Side-chain changes in a nanobody against a MacB-like domain

The target was a Streptomyces protein containing a MacB-like periplasmic core domain, and the sequence used may cover only one domain. The site spanned several strands and their neighbouring loops.

Target sequence: MLAMAFSSTLVFMHTSEDHAGDRRRRAGIVADQVISAPDGLPSGTAARAGSVRGVAASVGLLRTGVLVPVGSGDGRWLRTASTQGVSGSGRDLAAVQDLDVRKGRLDALGPGRVAVDELLAKAAHARVGRRLALHLPDGTRLSTTVVAIYGRGLGIAELTLPRAALAGRVTSSFDSDVLVRDAEGADRKAVAAALGRSVSRSPTGTAKRRPRTRTGS

Starting nanobody (VHH): DVQLVESGGGLVQPGGSLRLSCAASGDISRFDRVGWYRQAPGKQRELVATISSAGKALYADSVKGRFTISRDNAKNTVYLQMNSLRPEDTAVYYCNAQRFDAAKPIEDYWGQGTLVTVSS

All structures and binding outcomes were computed, not measured. Numbering runs sequentially along each chain and follows no antibody scheme.

Initially, the binder's framework met target Trp77 and Leu78, CDR1 reached Leu67 and Thr171, CDR2 lay near His135 to Gly139, and CDR3 touched strands and loops including Thr80 and Phe174. Each round modified the reference, the best design so far.

Round 1 combined D32E in CDR1 with A102I in CDR3. Binder Asp32 had hydrogen-bonded to target Thr171, and Ala102 had rested against target Phe174 and Asp175. With these changes, binding would probably be severely compromised. No reliable pose emerged. Either larger side chain may have fitted poorly, and both were dropped.

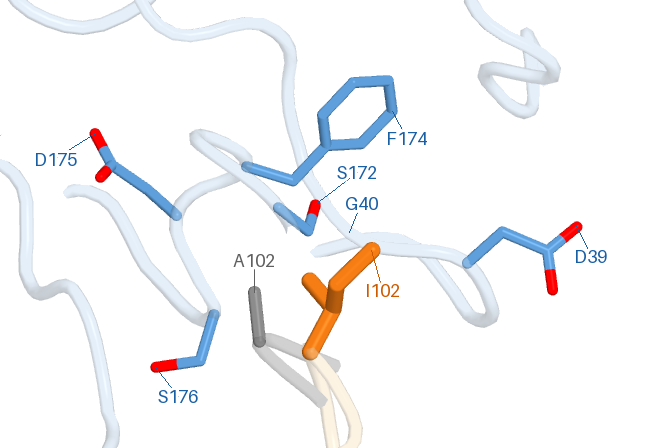
A102I, with the old side chain gray, the new one orange and target residues, including Phe174 and Asp175, blue. Here and below, any dashes link polar atoms that lie close in one sampled model; some don't hold up in repeat predictions, and the text doesn't count them.

Round 2 paired R33L in CDR1 with A102S. Binder Arg33 had touched target Leu67, and Ala102 target Phe174 and Asp175. The variant was predicted to be a much stronger binder and became the reference. Leu33 contacted target Leu67 and Pro137, while Ser102 hydrogen-bonded to the target backbone at Arg63, Phe174 and Ser176. Binder Lys104 also gained a salt bridge to target Asp39. Leucine plausibly suited the nonpolar patch and a small hydroxyl the exposed backbone, but their contributions could not be separated.

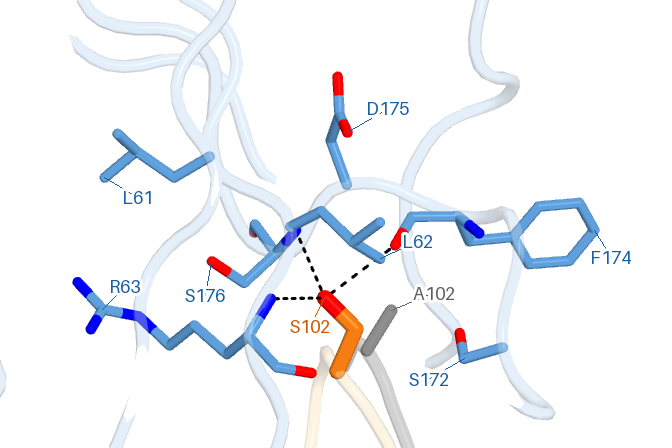
A102S beside target Arg63, Phe174 and Ser176.

Round 3 introduced S52T in CDR2 and A103V in CDR3, where the old residues had touched target Asp138 and Asp39, respectively. The variant's modelled binding outperformed the reference, and both changes were carried forward. Thr52 extended its contact to target Gly139 and Val103 to Gly40, suggesting that branched side chains filled space beside these glycines. The framework gained contacts with target Arg76 and Trp77, although Ser102 lost its bonds to Arg63 and Ser176.

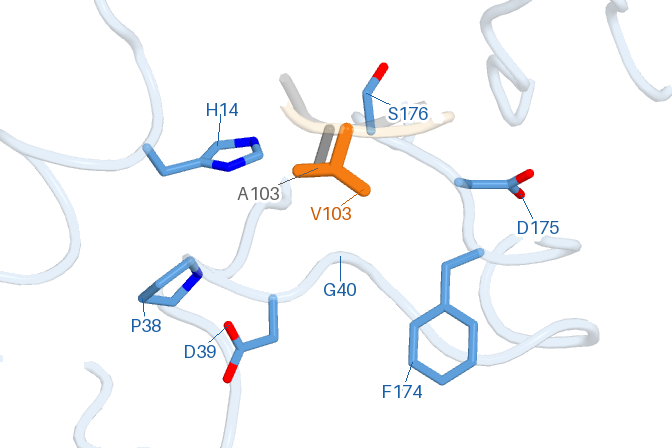
A103V beside target Asp39 and Gly40.

Round 4 tried D32E with V103Q. Binder Asp32 had touched target Pro137 and bonded to Thr171, while Val103 had lain against target Asp39 and Gly40. Carrying both, the binder was predicted to be greatly impaired, and it could not be placed confidently. D32E had now appeared in two poor variants, casting suspicion on its extra length without isolating it.

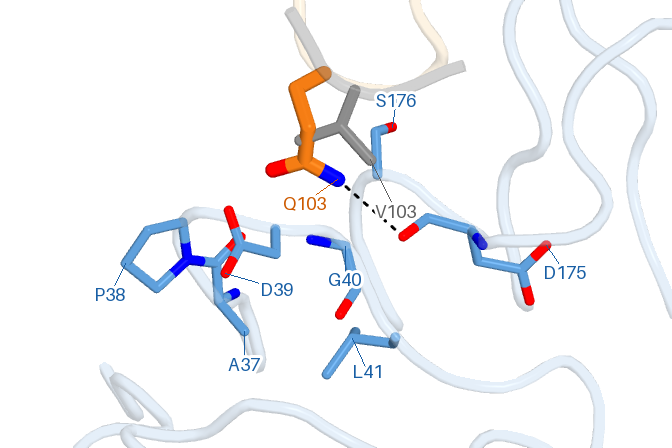
V103Q near target Asp39, Gly40 and Asp175.

Round 5 made D32N and S102N. Binder Asp32 had bonded to target Thr171, and Ser102 to target Ser172 and the Phe174 backbone. Expected binding went down sharply, leaving no trustworthy pose. Lost charge at 32 or added bulk at 102 could have been responsible.

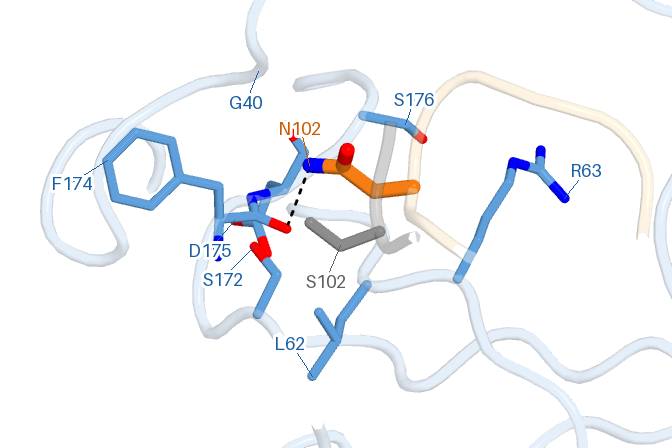
S102N near target Ser172 and Phe174.

Round 6 tested F100K alone. This CDR3 phenylalanine had nestled against target Thr64, Gly65, Thr80 and Pro137. With lysine there, binding would probably be far weaker. No dependable pose was found, but a flexible, charged chain was likely a poor substitute for a broad ring lying over glycine, proline and threonines.

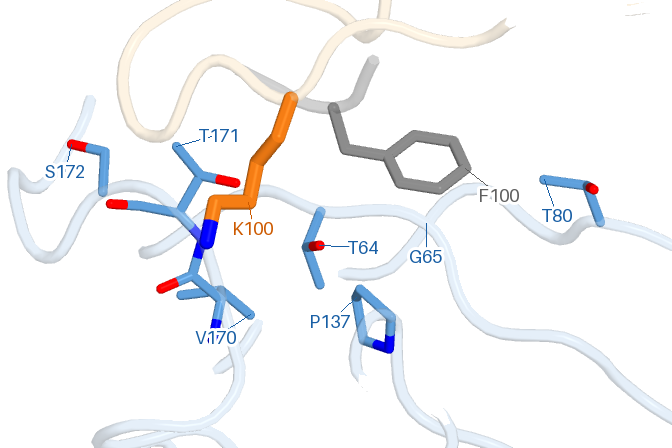
F100K laid onto the earlier design's pose, with target Thr64, Gly65, Thr80 and Pro137.

Round 7 joined L58T in CDR2 with F100Y. Binder Leu58 had contacted target Leu78 and His135, and Phe100 the patch around target Gly65. The variant was computed to be a much weaker binder, with no settled placement. Threonine may have given up nonpolar contact, or the tyrosine hydroxyl may have lacked room.

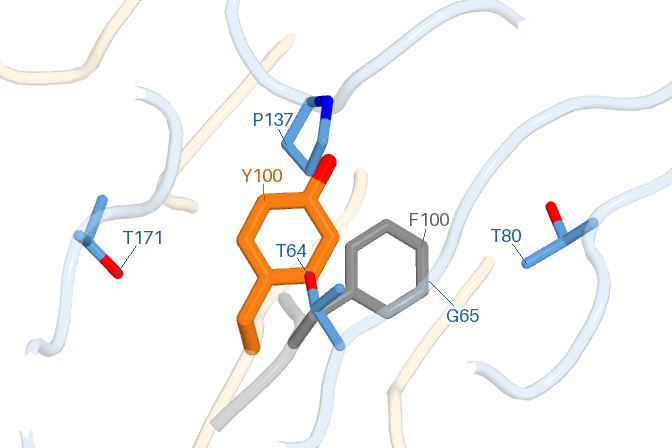
F100Y near target Gly65, Thr80 and Pro137.

Round 8 made T50I in CDR2, where threonine had only grazed target Leu67. The variant's predicted binding underperformed the reference by a wide margin. Ile50 packed against Leu67, but binder Leu47 and Ala60 lost target Trp77, and binder Asp61 lost its backbone bond to target Arg76. The added bulk may have bought a local contact by unseating the framework.

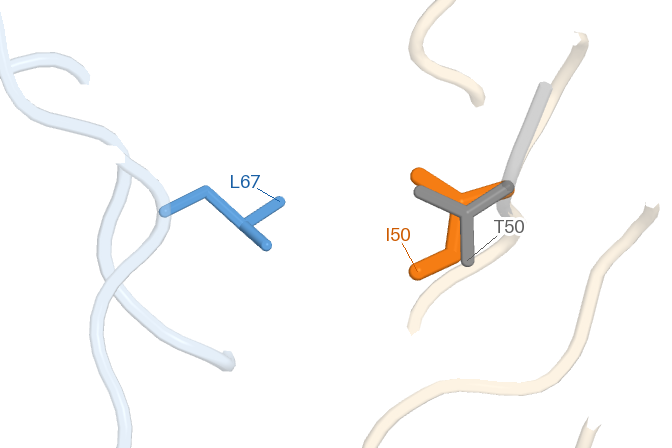
T50I beside target Leu67.

Round 9 combined Q98R and F100Q in CDR3. Binder Gln98 had hydrogen-bonded to target Thr80, which the Phe100 ring had also touched. With this pair, modelled binding was heavily impaired. The pose shifted, with Arg98 against target Leu67 and Gln100 bonded to the target backbone at Pro137. Neither retained Thr80, and binder Glu46 and Leu47 left target Trp77. The new contacts apparently could not replace the old packing.

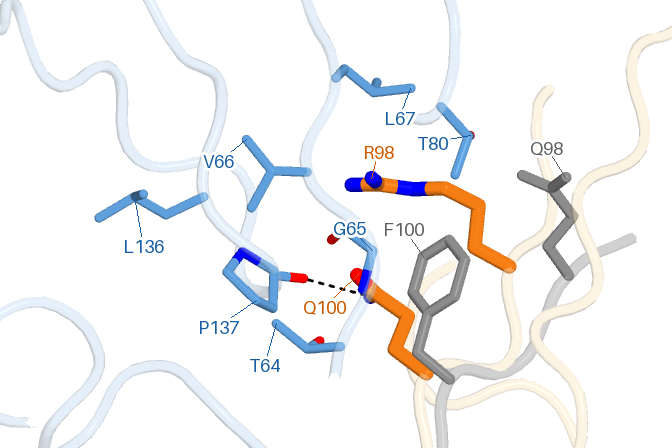
Q98R and F100Q with target Leu67, Thr80 and Pro137.

Round 10 tried L58F and F100N. Binder Leu58 had lain against target Leu78 and His135, and Phe100 across target Thr64, Gly65, Thr80 and Pro137. Predicted binding fell steeply, and the pose was uncertain. Removing the ring at 100 was a plausible cause, though crowding at 58 could have contributed.

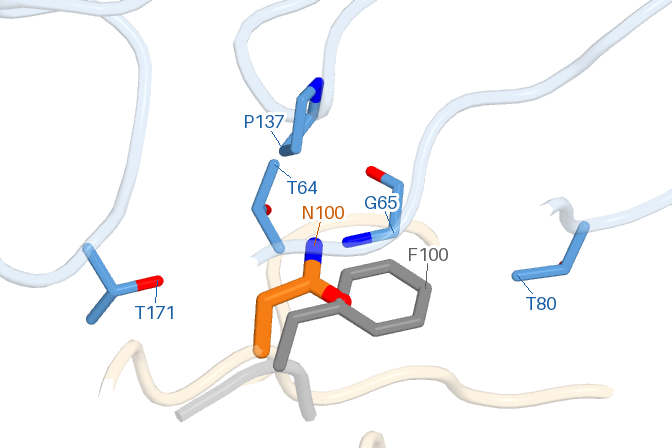
F100N near target Thr64, Gly65 and Pro137.

Round 11 paired D101N with S102Q in CDR3. Binder Asp101 had just brushed target Arg63, while Ser102 had bonded to target Ser172 and Phe174. With both changes, binding would probably be badly compromised. Asn101 remained peripheral. Gln102 bonded to the Arg63 backbone and still touched Ser172 and Phe174, but lacked serine's hydrogen bonds to them, perhaps because it was too long.

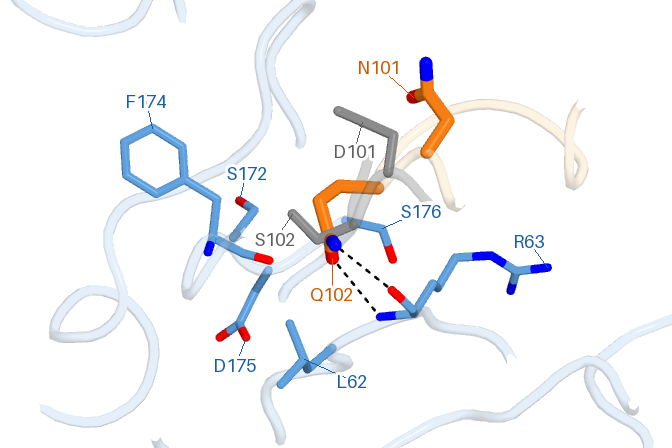
D101N and S102Q with target Arg63, Ser172 and Phe174.

Round 12 made D101N alone, replacing the aspartate that skimmed target Arg63. The variant was predicted to be about as effective a binder as the reference, which stayed in place. Asn101 made the same marginal contact. Its charge therefore seemed unimportant, pointing to S102Q as the main liability in the preceding round.

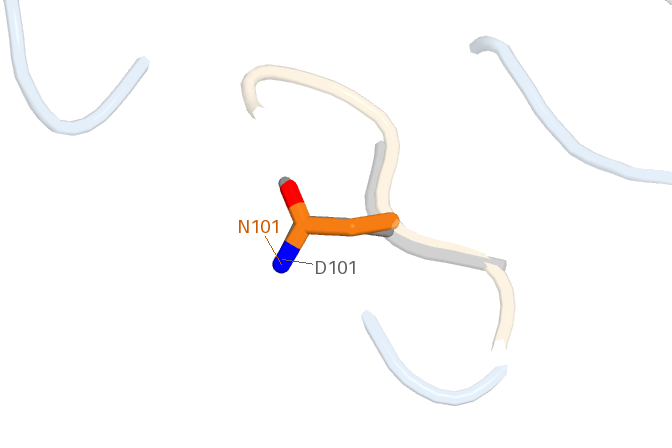
D101N, with no target residue close enough to be drawn.

Round 13 introduced Q98P and S102D. Binder Gln98 had bonded to target Thr80, and Ser102 to target Ser172 and Phe174. Computed binding fell far short of the reference. The binder adopted a different pose, in which Pro98 had no lasting contact and Asp102 scarcely reached target Arg25. Proline may have distorted the base of CDR3, or aspartate may have been unwelcome near backbone carbonyls and target Asp175.

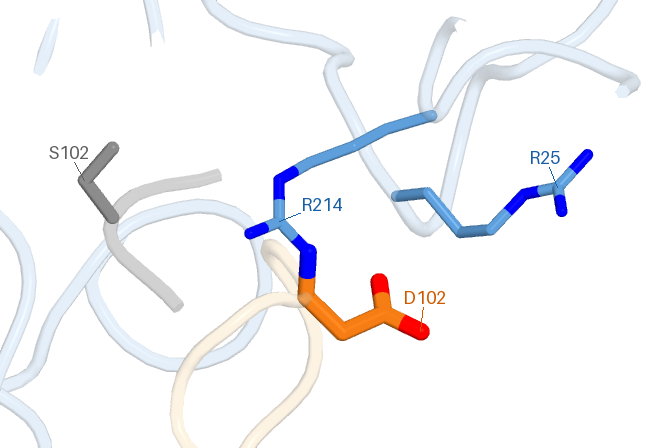
S102D with target Arg25 and Arg214, the old binder laid onto the new pose.

Round 14 combined T52N and V103T. Binder Thr52 had touched target Asp138 and Gly139, and Val103 target Asp39 and Gly40. Carrying these, the binder was essentially unchanged in predicted binding, and neither was kept. Asn52 bonded to the target backbone at Pro137, and Thr103 met target Gly40, Phe174 and Ser176. Gains along CDR3 may have offset lost framework contacts with target Arg76 and Trp77.

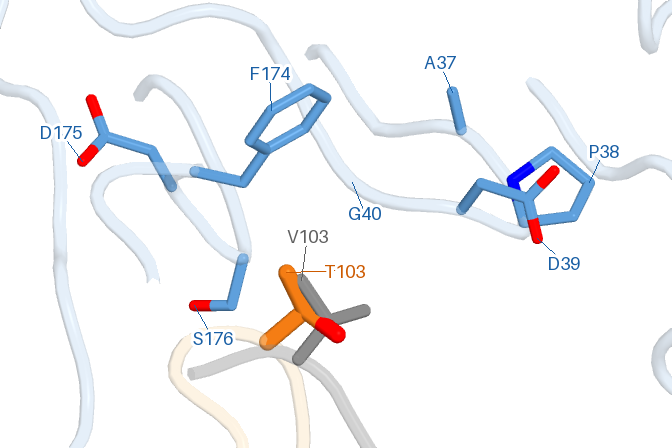
V103T near target Gly40, Phe174 and Ser176.

Round 15 made T50W and Y59L in CDR2, where the old residues had lightly touched target Leu67 and Leu78, respectively. Expected binding dropped greatly. Trp50 reached target Leu67 and Gly139, Leu59 made no consistent contact, and the pose shifted, separating binder Glu46, Leu47 and Ala60 from target Trp77. The resemblance to T50I suggested excess bulk at 50, although Y59L could not be cleared.

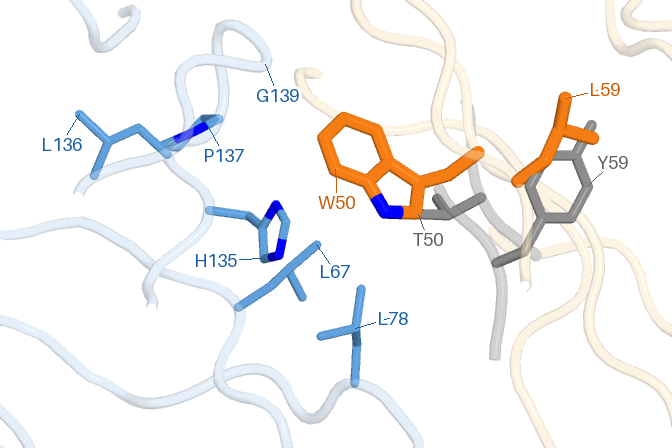
T50W and Y59L with target Leu67, Leu78 and Gly139.

Round 16 tested P105G, at a CDR3 proline with no stable target contact. With glycine there, binding would probably be improved, and the change was kept. Gly105 only grazed target Arg63, but its neighbours gained contacts: Ser102 formed a backbone-to-backbone bond with Arg63, Val103 met target Ser176, and Ile106 met target Gly65. Binder Asp32 lost its bond to target Thr171. Releasing proline's backbone constraint likely let the loop settle against the site.

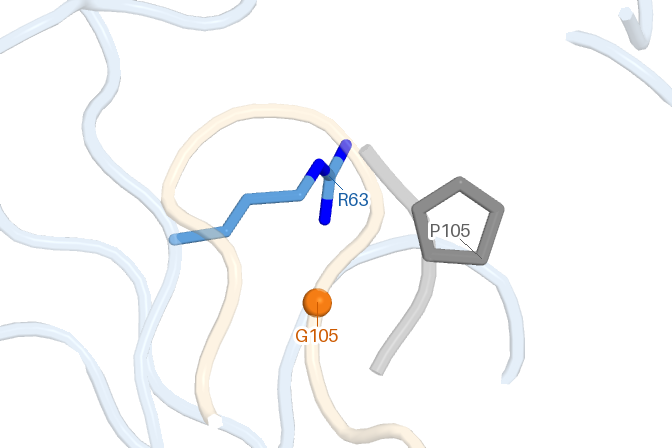
P105G near target Arg63, the old binder laid onto the new pose.

The best design carried R33L, S52T, A102S, A103V and P105G. It had a confidently modelled interface and was predicted to bind far better than the starting nanobody.

Final sequence: DVQLVESGGGLVQPGGSLRLSCAASGDISRFDLVGWYRQAPGKQRELVATITSAGKALYADSVKGRFTISRDNAKNTVYLQMNSLRPEDTAVYYCNAQRFDSVKGIEDYWGQGTLVTVSS

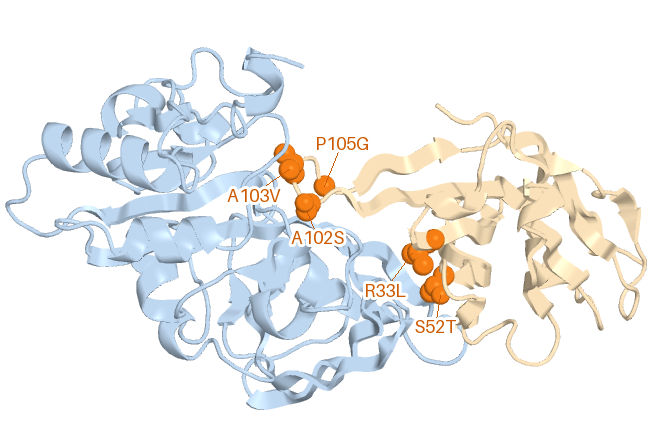
The final complex, with the target pale blue, the binder pale orange and side chains that differ from the start as orange spheres.

The predictions favored a CDR3 with phenylalanine at 100 over target Thr64, Gly65, Thr80 and Pro137, glutamine at 98 bonding to Thr80, and a small hydroxyl at 102 for target Ser172 and the Phe174 backbone. A compact branched residue suited 103, glycine suited 105, and Ile106 added packing. Elsewhere they favored leucines at 33 and 58 against target Leu67 and Leu78, and modest polar residues at 50 and 52. Binder Lys56 bonded to the backbone of target Gly139, while framework Glu46, Leu47, Ala60 and Asp61 held the target's Arg76 to Leu78 stretch.

The predictions argued most clearly against added bulk at 50, lysine at 100 and glutamine at 102. Other replacements of Phe100, other residues larger than serine at 102, and changes to Asp32, Leu58 or Gln98 also fared poorly, but only in pairs, so the case for avoiding each was less certain.